# Mutating a nanobody against a CULT domain-containing protein

The target was a CULT domain-containing protein from Desulfobacterales: MLNSFVEDETEDNLSDQEEYIFCRQCHNMITTPAERIEVRGSHRHTFANPHGIVFEIGCFRTVKGCGHAGPVSTDFSWFSGFSWRIAVCIKCLTHLGWLFASPDQGHFHGLILDRLITQ

The starting nanobody, numbered sequentially along its chain, was: QVQLQESGGGLVQAGGSLRLSCAASGTTFSSILAGWYRQAPGKERELVAGIAEGGSTKYADSVKSRFTISRDNAKNTVYLQMNSLKPEDTAVYYCAALFMREYYIEYWGQGTQVTVSS

Computed backbone of the complex, before any changes:
């Protein structure tokens, strides 16, 4: 598994978007409200990890401001059939959430909502 | 429980060098991502340098070419070599790390003061 930082070499043209979603820590642009999706019937989910830490996440289709760290895992996945990989802000490396992927169901990001700011 | 212990801070004259260390205890696993952050009075905390398990590194523009992050997995320690120090580098420096088997708990050290005098 290659652990590397991903440079954001292409920014999509978001000329019609008036709002953006930023990393709360460093204000790097992460995604947009238009990328919100529902997974398993909801955009928002509240989950606990195995250590009892609770996260409120939002589900997003396209996320360009994140890099990914560590190996792919299926351990304790909150979404049955999806593997996960840690997602961090590409600028400040703050842990922002997870990339969830499935061979049959595609992929999405679950982003920790209190680590984001919409402006 | 994982603990991160920073060392190597102190007072140094401009142009000088320091090496910070961040030793992890309470685990036998290397971090999947570790980094050094700094916070100067009245400023937000900012990333200085980061290093991934595979060896990839990232640096703030203000420290490129002067600072080098490295790791020794056998000692479970992350280093920040700081050369050509400037008064603007004065801050509390913190290390932070993510460990895979801790399932996304980000651990932070207590911070070490670096003061660069002119």
């Amino acid at each position: 598994m290659l652990n590397s930082f991903v440079e954001d070499e292409t920014e999509d043209n978001l000329s019609d978007q008036e709002e953006y979603i930023f990393c709360r820590q460093c204000h790097n642009m992460i995604t947009t409200p238009a990328e919100r999706i529902e997974v398993r019937g909801s955009h928002r989910h509240t989950f606990a990890n195995p250590h009892g830490i609770v996260f409120e996440i939002g589900c997003f289709r396209t996320v360009k401001g994140c890099g990914h760290a560590g190996p792919v895992s299926t351990d304790f996945s909150w979404f049955s059939g999806f593997s996960w990989r840690i997602a961090v802000c590409i600028k400040c490396l703050t842990h922002l959430g997870w990339l969830f992927a499935s061979p049959d169901q595609g992929h999405f990001h679950g982003l920790i909502l209190d680590r984001l700011i919409t402006q | 429980q994982v603990q991160l212990q920073e060392s190597g801070g102190g007072l140094v004259q401009a142009g000088g060098s320091l090496r910070l260390s961040c030793a992890a205890s309470g685990t036998t696993f290397s971090s999947i991502l570790a980094g050094w952050y700094r916070q100067a009075p009245g400023k937000e905390r900012e990333l200085v340098a980061g290093i991934a398990e595979g060896g990839s590194t990232k640096y703030a523009d203000s420290v490129k070419s002067r600072f080098t992050i490295s790791r020794d997995n056998a000692k479970n320690t992350v280093y920040l070599q700081m050369n050509s120090l400037k008064p603007e580098d004065t801050a509390v420096y913190y290390c932070a790390a993510l460990f895979m088997r801790e399932y996304y708990i980000e651990y932070w050290g207590q911070g070490t003061q670096v003061t660069v005098s002119s």

All structures and binding effects described here were predicted by computer, and none was measured in a laboratory.

## 1. L33Y+S56G+Y103T

The predicted interface of L33Y+S56G+Y103T was far worse than that of the starting nanobody, the initial baseline. In CDR1, Leu33 had packed against target Ala69, Val88 and Leu93, while Tyr103 in CDR3 had met target Asn49, Pro50, His51 and Phe76. Ser56 in CDR2 had made no consistent contact. The design could not be placed reliably, leaving the cause unresolved.

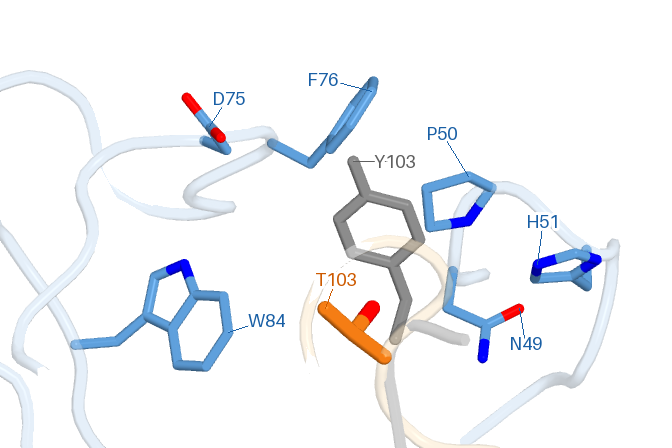
Y103T, with the old side chain gray, the new one orange, and target residues including Pro50, His51 and Phe76 blue. Each close-up shows one of several predicted models, with close polar atoms joined by dashes; the text goes by what most predictions agree on, which may be fewer bonds.

## 2. I32W

Modelling indicated impaired binding for I32W. Ile32 in CDR1 had rested against target Gly70 and Ile86. The much larger tryptophan may not have fitted there, although no dependable complex emerged to confirm this.

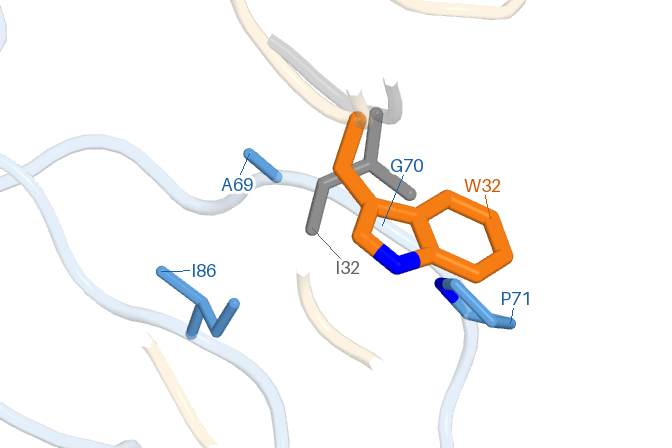
I32W beside target Ala69, Gly70, Pro71 and Ile86.

## 3. Y103L

With Y103L, the nanobody was expected to bind about equally well, and the baseline stayed. Leucine exchanged tyrosine's packing against target Pro50 and His51 for Asn49, Trp78, Trp84 and Trp98, and the backbone hydrogen bond moved from Asn49 to Trp98. Aromatic rings suit a hydrophobic side chain, but losses elsewhere, including binder Tyr104's contact with target Trp84, may have cancelled the benefit.

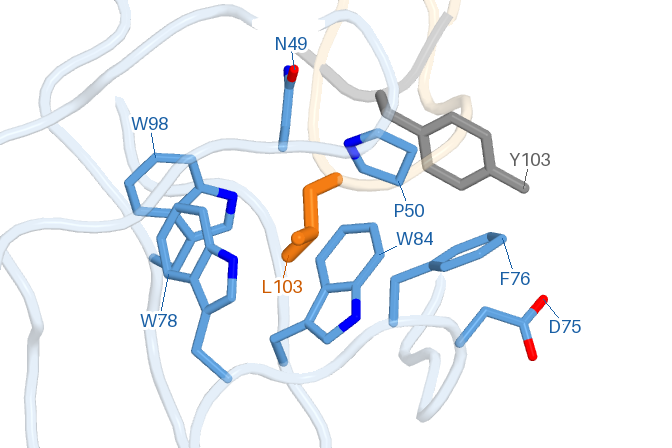
Y103L among target Asn49, Phe76, Trp78, Trp84 and Trp98.

## 4. G50K+I51V

The prediction for G50K+I51V was far worse binding. In CDR2, Gly50 had only grazed target Leu93, and Ile51 had lacked a steady partner. The new arrangement was uncertain, but a long, charged lysine plausibly needed room that was unavailable.

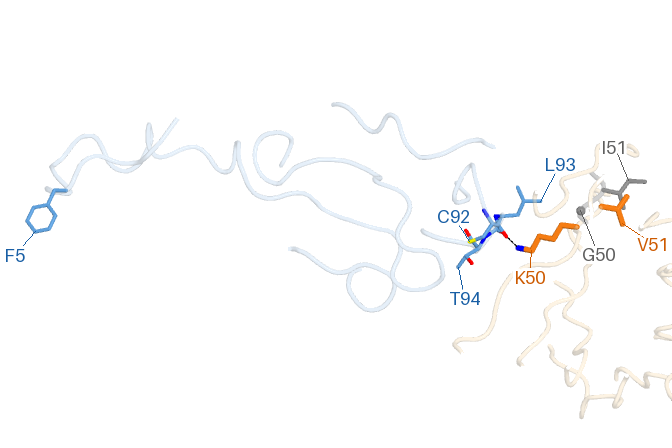
G50K+I51V near target Cys92, Leu93 and Thr94.

## 5. I32V+Y103N+Y104S

I32V+Y103N+Y104S brought a computed gain in complex formation and became the baseline. Binder Val32 kept target Gly70 but lost Ile86, and binder Asn103 lay against target Asn49, Trp78 and Trp98. Where binder Tyr104 had packed against target Trp84, His95 and Trp98, serine touched Ile86 and hydrogen-bonded to His95 and, through backbone, Asn49. Binder Arg101 gained a backbone bond to target His51. Smaller side chains may have let CDR3 settle closer, though no mutation could be credited alone.

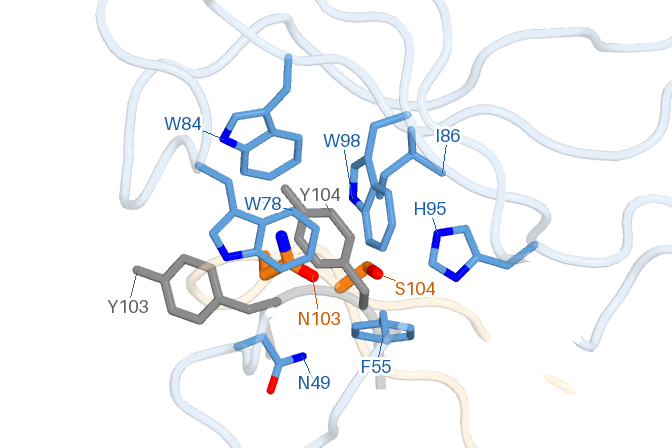
Y103N+Y104S with target Asn49, Trp78, His95 and Trp98.

## 6. K58I+L98V+E102R

Modelled with the target, K58I+L98V+E102R seemed a far weaker binder than the new baseline. Lys58 in CDR2 had lain along target Lys91 and Leu93. In CDR3, Leu98 had met target Ile86 and His95, and Glu102 target Pro50 and Phe76. Without a trustworthy structure, altered packing and altered charge could not be separated.

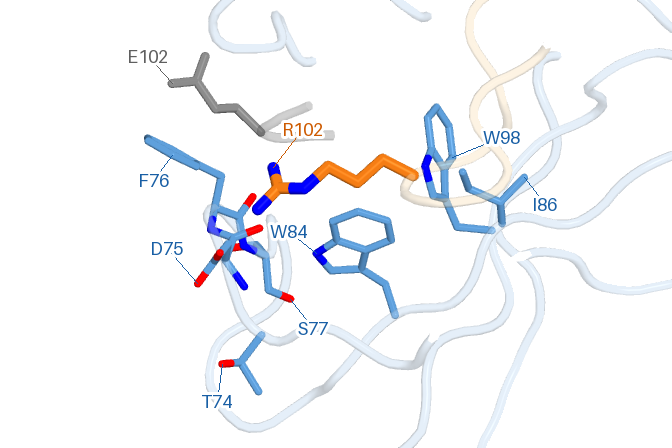
E102R, laid onto the baseline's pose, near target Asp75, Phe76 and Trp84.

## 7. G50L+N103Y+S104D

G50L+N103Y+S104D had a much poorer predicted interface than the baseline, and no clear placement. Aspartate put a charge where binder Ser104 had hydrogen-bonded to target Asn49 and His95. That could have been costly, as could added bulk at binder position 50, beside target Leu93, or at 103, beside target Trp78 and Trp98.

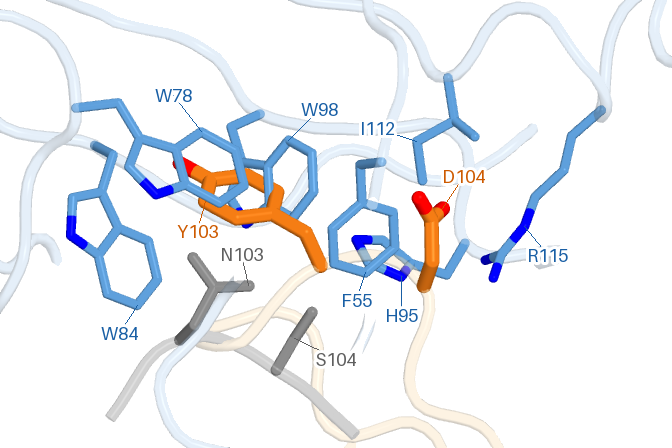
N103Y+S104D, laid onto the baseline's pose, with target Trp78, His95 and Trp98.

## 8. L98F+E102S

The calculations gave L98F+E102S severely impaired binding. Binder Phe98 kept target His95 but lost Ile86, while binder Ser102 traded target Phe76 for His51. The backbone hydrogen bonds of binder Arg101 and Ser104 also disappeared, suggesting that the disturbance spread along CDR3.

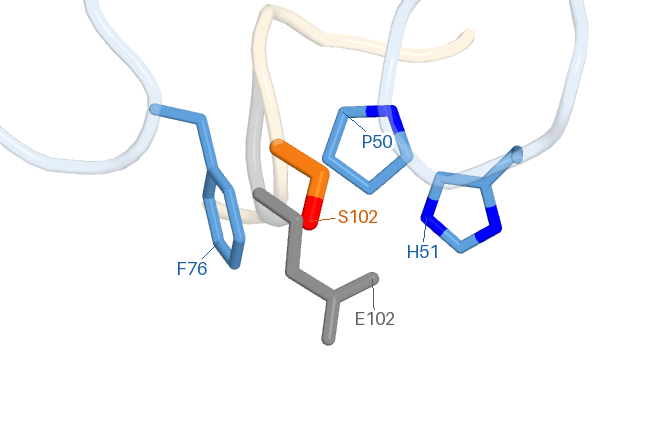
E102S beside target Pro50, His51 and Phe76.

## 9. L33V+R101L+N103R

With L33V+R101L+N103R, the nanobody was expected to bind worse. Its Arg103 reached additional aromatic residues, target Trp84 and Phe100. However, its shorter Val33 lost target Ala69 and Val88, and the backbone bonds from binder positions 101 and 104 to target His51 and Asn49 vanished. These losses, or arginine's charge in hydrophobic surroundings, may have outweighed the added packing.

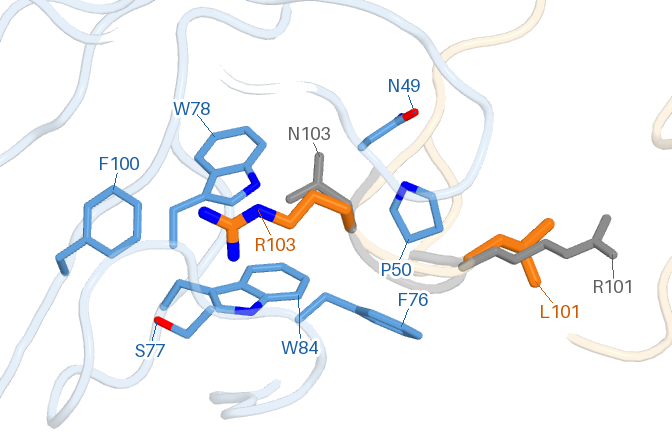
R101L+N103R with target Asn49, Trp78, Trp84 and Phe100.

## 10. R101Y+I105Y

For R101Y+I105Y, the computed verdict was weaker binding. Tyr105 in CDR3 preserved isoleucine's packing against target His51 and Ile53 and added a hydrogen bond to His51. Binder Tyr101 touched that histidine without the former backbone bond, and binder Ser104 lost its bond to target Asn49. The new bond apparently did not compensate.

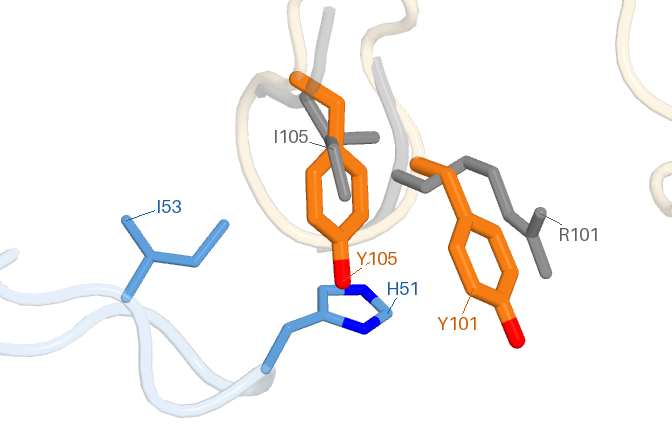
R101Y+I105Y beside target His51 and Ile53.

## 11. L33D+E53L+M100Y

L33D+E53L+M100Y caused a large predicted loss in complex formation, with no reliable geometry. Met100 in CDR3 had contacted target Pro71, Ser73, Trp84 and Ile86, whereas Glu53 in CDR2 had merely brushed target Gly70 and Pro71. One plausible cause was replacing binder Leu33 with a charge facing the target's nonpolar Ala69, Val88 and Leu93.

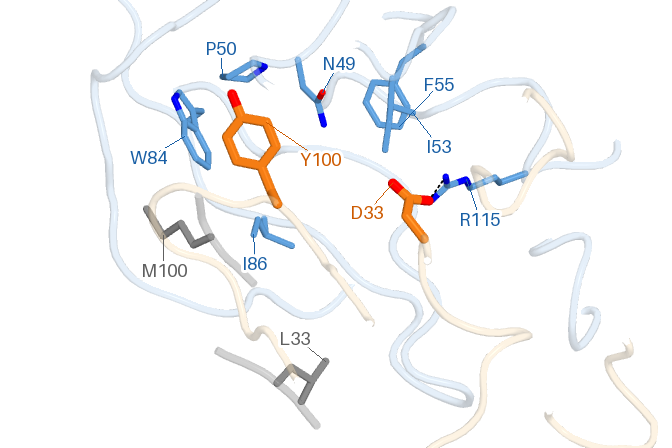
L33D+M100Y with target Phe55, Trp84 and Ile86.

## 12. N103L

The N103L design, modelled in complex, appeared to bind more strongly and became the baseline. Leucine retained asparagine's contacts with target Asn49, Trp78 and Trp98, added Phe76 and Trp84, and made a backbone hydrogen bond to Asn49. Its nonpolar branch probably suited this aromatic pocket better than an amide. Leucine had brought no clear gain in design 3, but there it replaced tyrosine and had different neighbours.

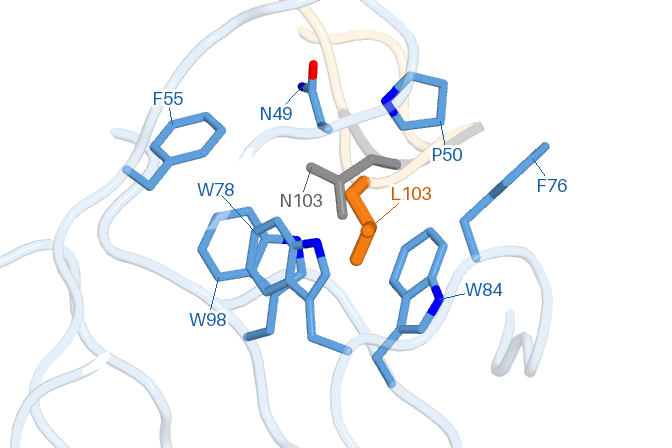
N103L among target Asn49, Phe76, Trp78, Trp84 and Trp98.

## 13. M100Q+L103P+S104T

The modelled interface of M100Q+L103P+S104T was far worse than the new baseline's. Binder Pro103 lost target Phe76, Trp78 and Trp98, and neither it nor Thr104 kept a backbone bond to target Asn49. Binder Gln100 shifted from target Ala69 and Gly70 to Pro71 and Trp84. Proline, which is rigid and lacks a backbone NH, may have distorted the loop.

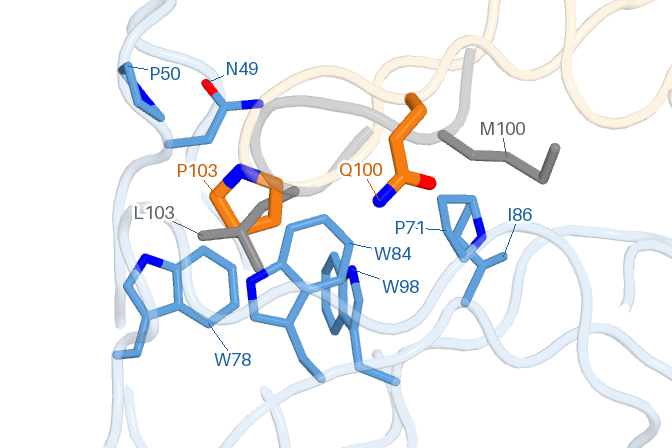
M100Q+L103P with target Asn49, Pro71, Trp84 and Ile86.

## 14. E102P+I105L

Modelling pointed to impaired binding for E102P+I105L. Binder Pro102 kept glutamate's packing but not its hydrogen bond to target His51, and binder Leu105 lost target Ile53. A new salt bridge between binder Glu106 and target Arg115 seemingly did not make up the difference.

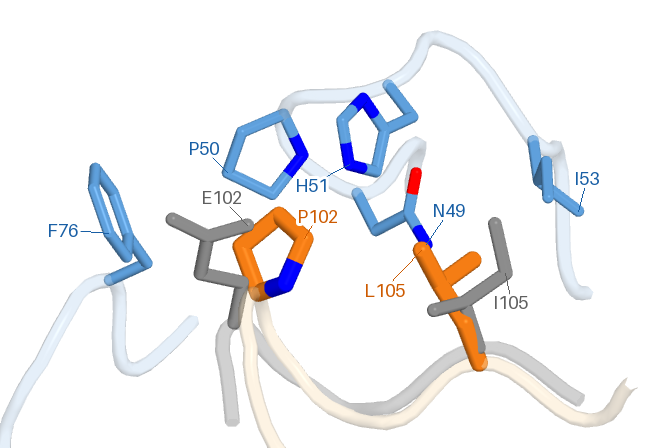
E102P+I105L beside target Pro50, His51, Ile53 and Phe76.

## 15. I105F

With I105F alone, the nanobody was expected to bind less well. Phenylalanine touched target His51 but lost Ile53, and the same salt bridge appeared. Isoleucine's compact, branched shape probably matched this surface better than a flat ring.

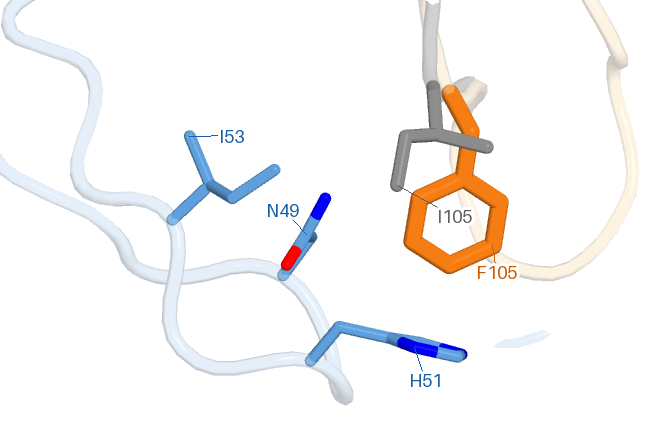
I105F near target Asn49, His51 and Ile53.

## 16. L98E+L103I+S104R

The prediction for L98E+L103I+S104R was much weaker binding. Binder Leu98 and Ser104, both partners of target His95, became charged, while the side chain in the aromatic pocket changed its branching. Arginine may have been too large for serine's space, but the complex was too uncertain to tell.

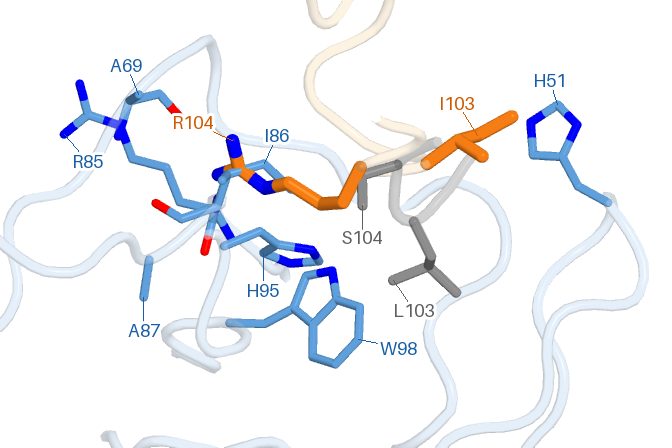
L103I+S104R, laid onto the baseline's pose, with target Ile86, His95 and Trp98.

## 17. L98W

L98W produced a large computed loss in complex formation. Like leucine, the new ring touched target His95. Further along the binder, however, Leu103 lost target Trp98, Ser104 its bond to target Asn49, and Ile105 target Ile53. Extra bulk probably displaced the loop, consistent with the phenylalanine in design 8.

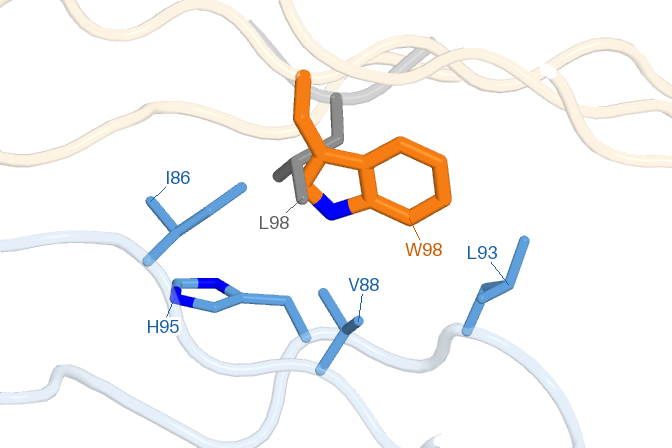
L98W beside target Ile86, Val88, Leu93 and His95.

## 18. L103T+I105V

In its modelled complex, L103T+I105V seemed a weaker binder. Its Val105 kept target His51 and Ile53, but its Thr103 met only target Asn49 and Pro50. Withdrawal from the aromatic pocket was the likelier cause, since threonine is shorter and more polar than leucine.

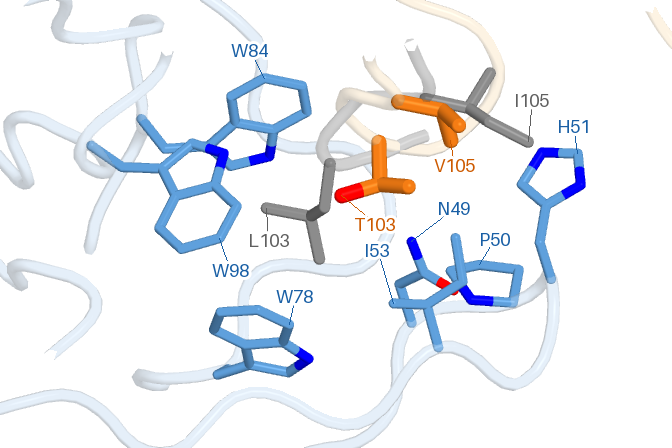
L103T+I105V with target Asn49, Pro50, His51 and Ile53.

## 19. A52F+M100N

With A52F+M100N, the nanobody was expected to bind better, and both mutations were kept. Ala52 in CDR2 had lacked a steady contact, whereas phenylalanine reached target Ala69 and Leu93. Binder Asn100 kept target Ile86 and exchanged Ala69 and Gly70 for Trp84. Binder Val32 gained target Ala69, while binder Ser104 lost its bond to target His95. Covering more hydrophobic surface may have helped, but neither mutation was tested alone.

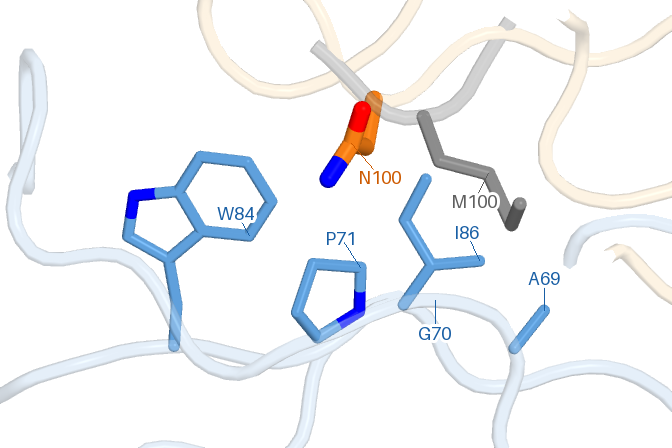
M100N near target Ala69, Gly70, Trp84 and Ile86.

## What the predictions favor

Design 19 was the best overall, carrying I32V+A52F+M100N+Y103L+Y104S and predicted to bind far better than the starting nanobody: QVQLQESGGGLVQAGGSLRLSCAASGTTFSSVLAGWYRQAPGKERELVAGIFEGGSTKYADSVKSRFTISRDNAKNTVYLQMNSLKPEDTAVYYCAALFNRELSIEYWGQGTQVTVSS

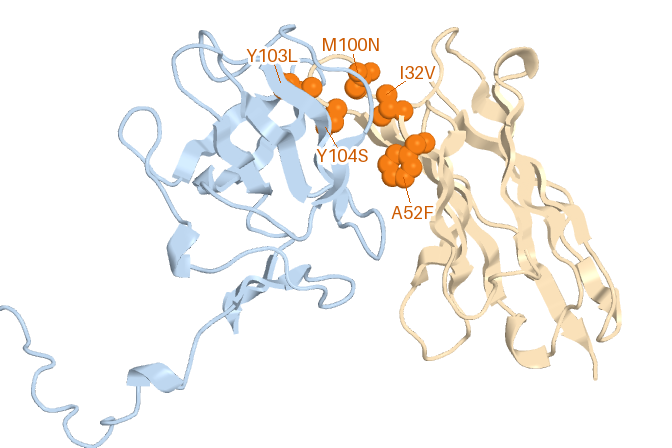
The whole final complex, with the target pale blue, the binder pale orange and the mutated side chains as orange spheres.

The predictions favor a CDR3 that seats Leu103 among target Phe76, Trp78, Trp84 and Trp98, with Arg101 and a small Ser104 making backbone hydrogen bonds to target His51 and Asn49, respectively. Around this core, they favor binder Glu102 bonding to target His51, an aliphatic Ile105 beside that histidine, and medium-sized Leu98 and Asn100 against target Ile86.

They also favor nonpolar side chains at binder positions 32, 33 and 52, over target Ala69, Gly70 and Leu93, with binder Lys58 alongside. The framework's Tyr37, Arg45 and Leu47 contacted the target around Gln25, Cys92 and Leu93, but were never varied.

The clearest things to avoid are tryptophan at binder positions 32 and 98 and phenylalanine at 105. On the weaker evidence of combined mutations, the predictions also disfavor enlarging binder Gly50, adding charge at 33 or 104, and placing proline or threonine at 103.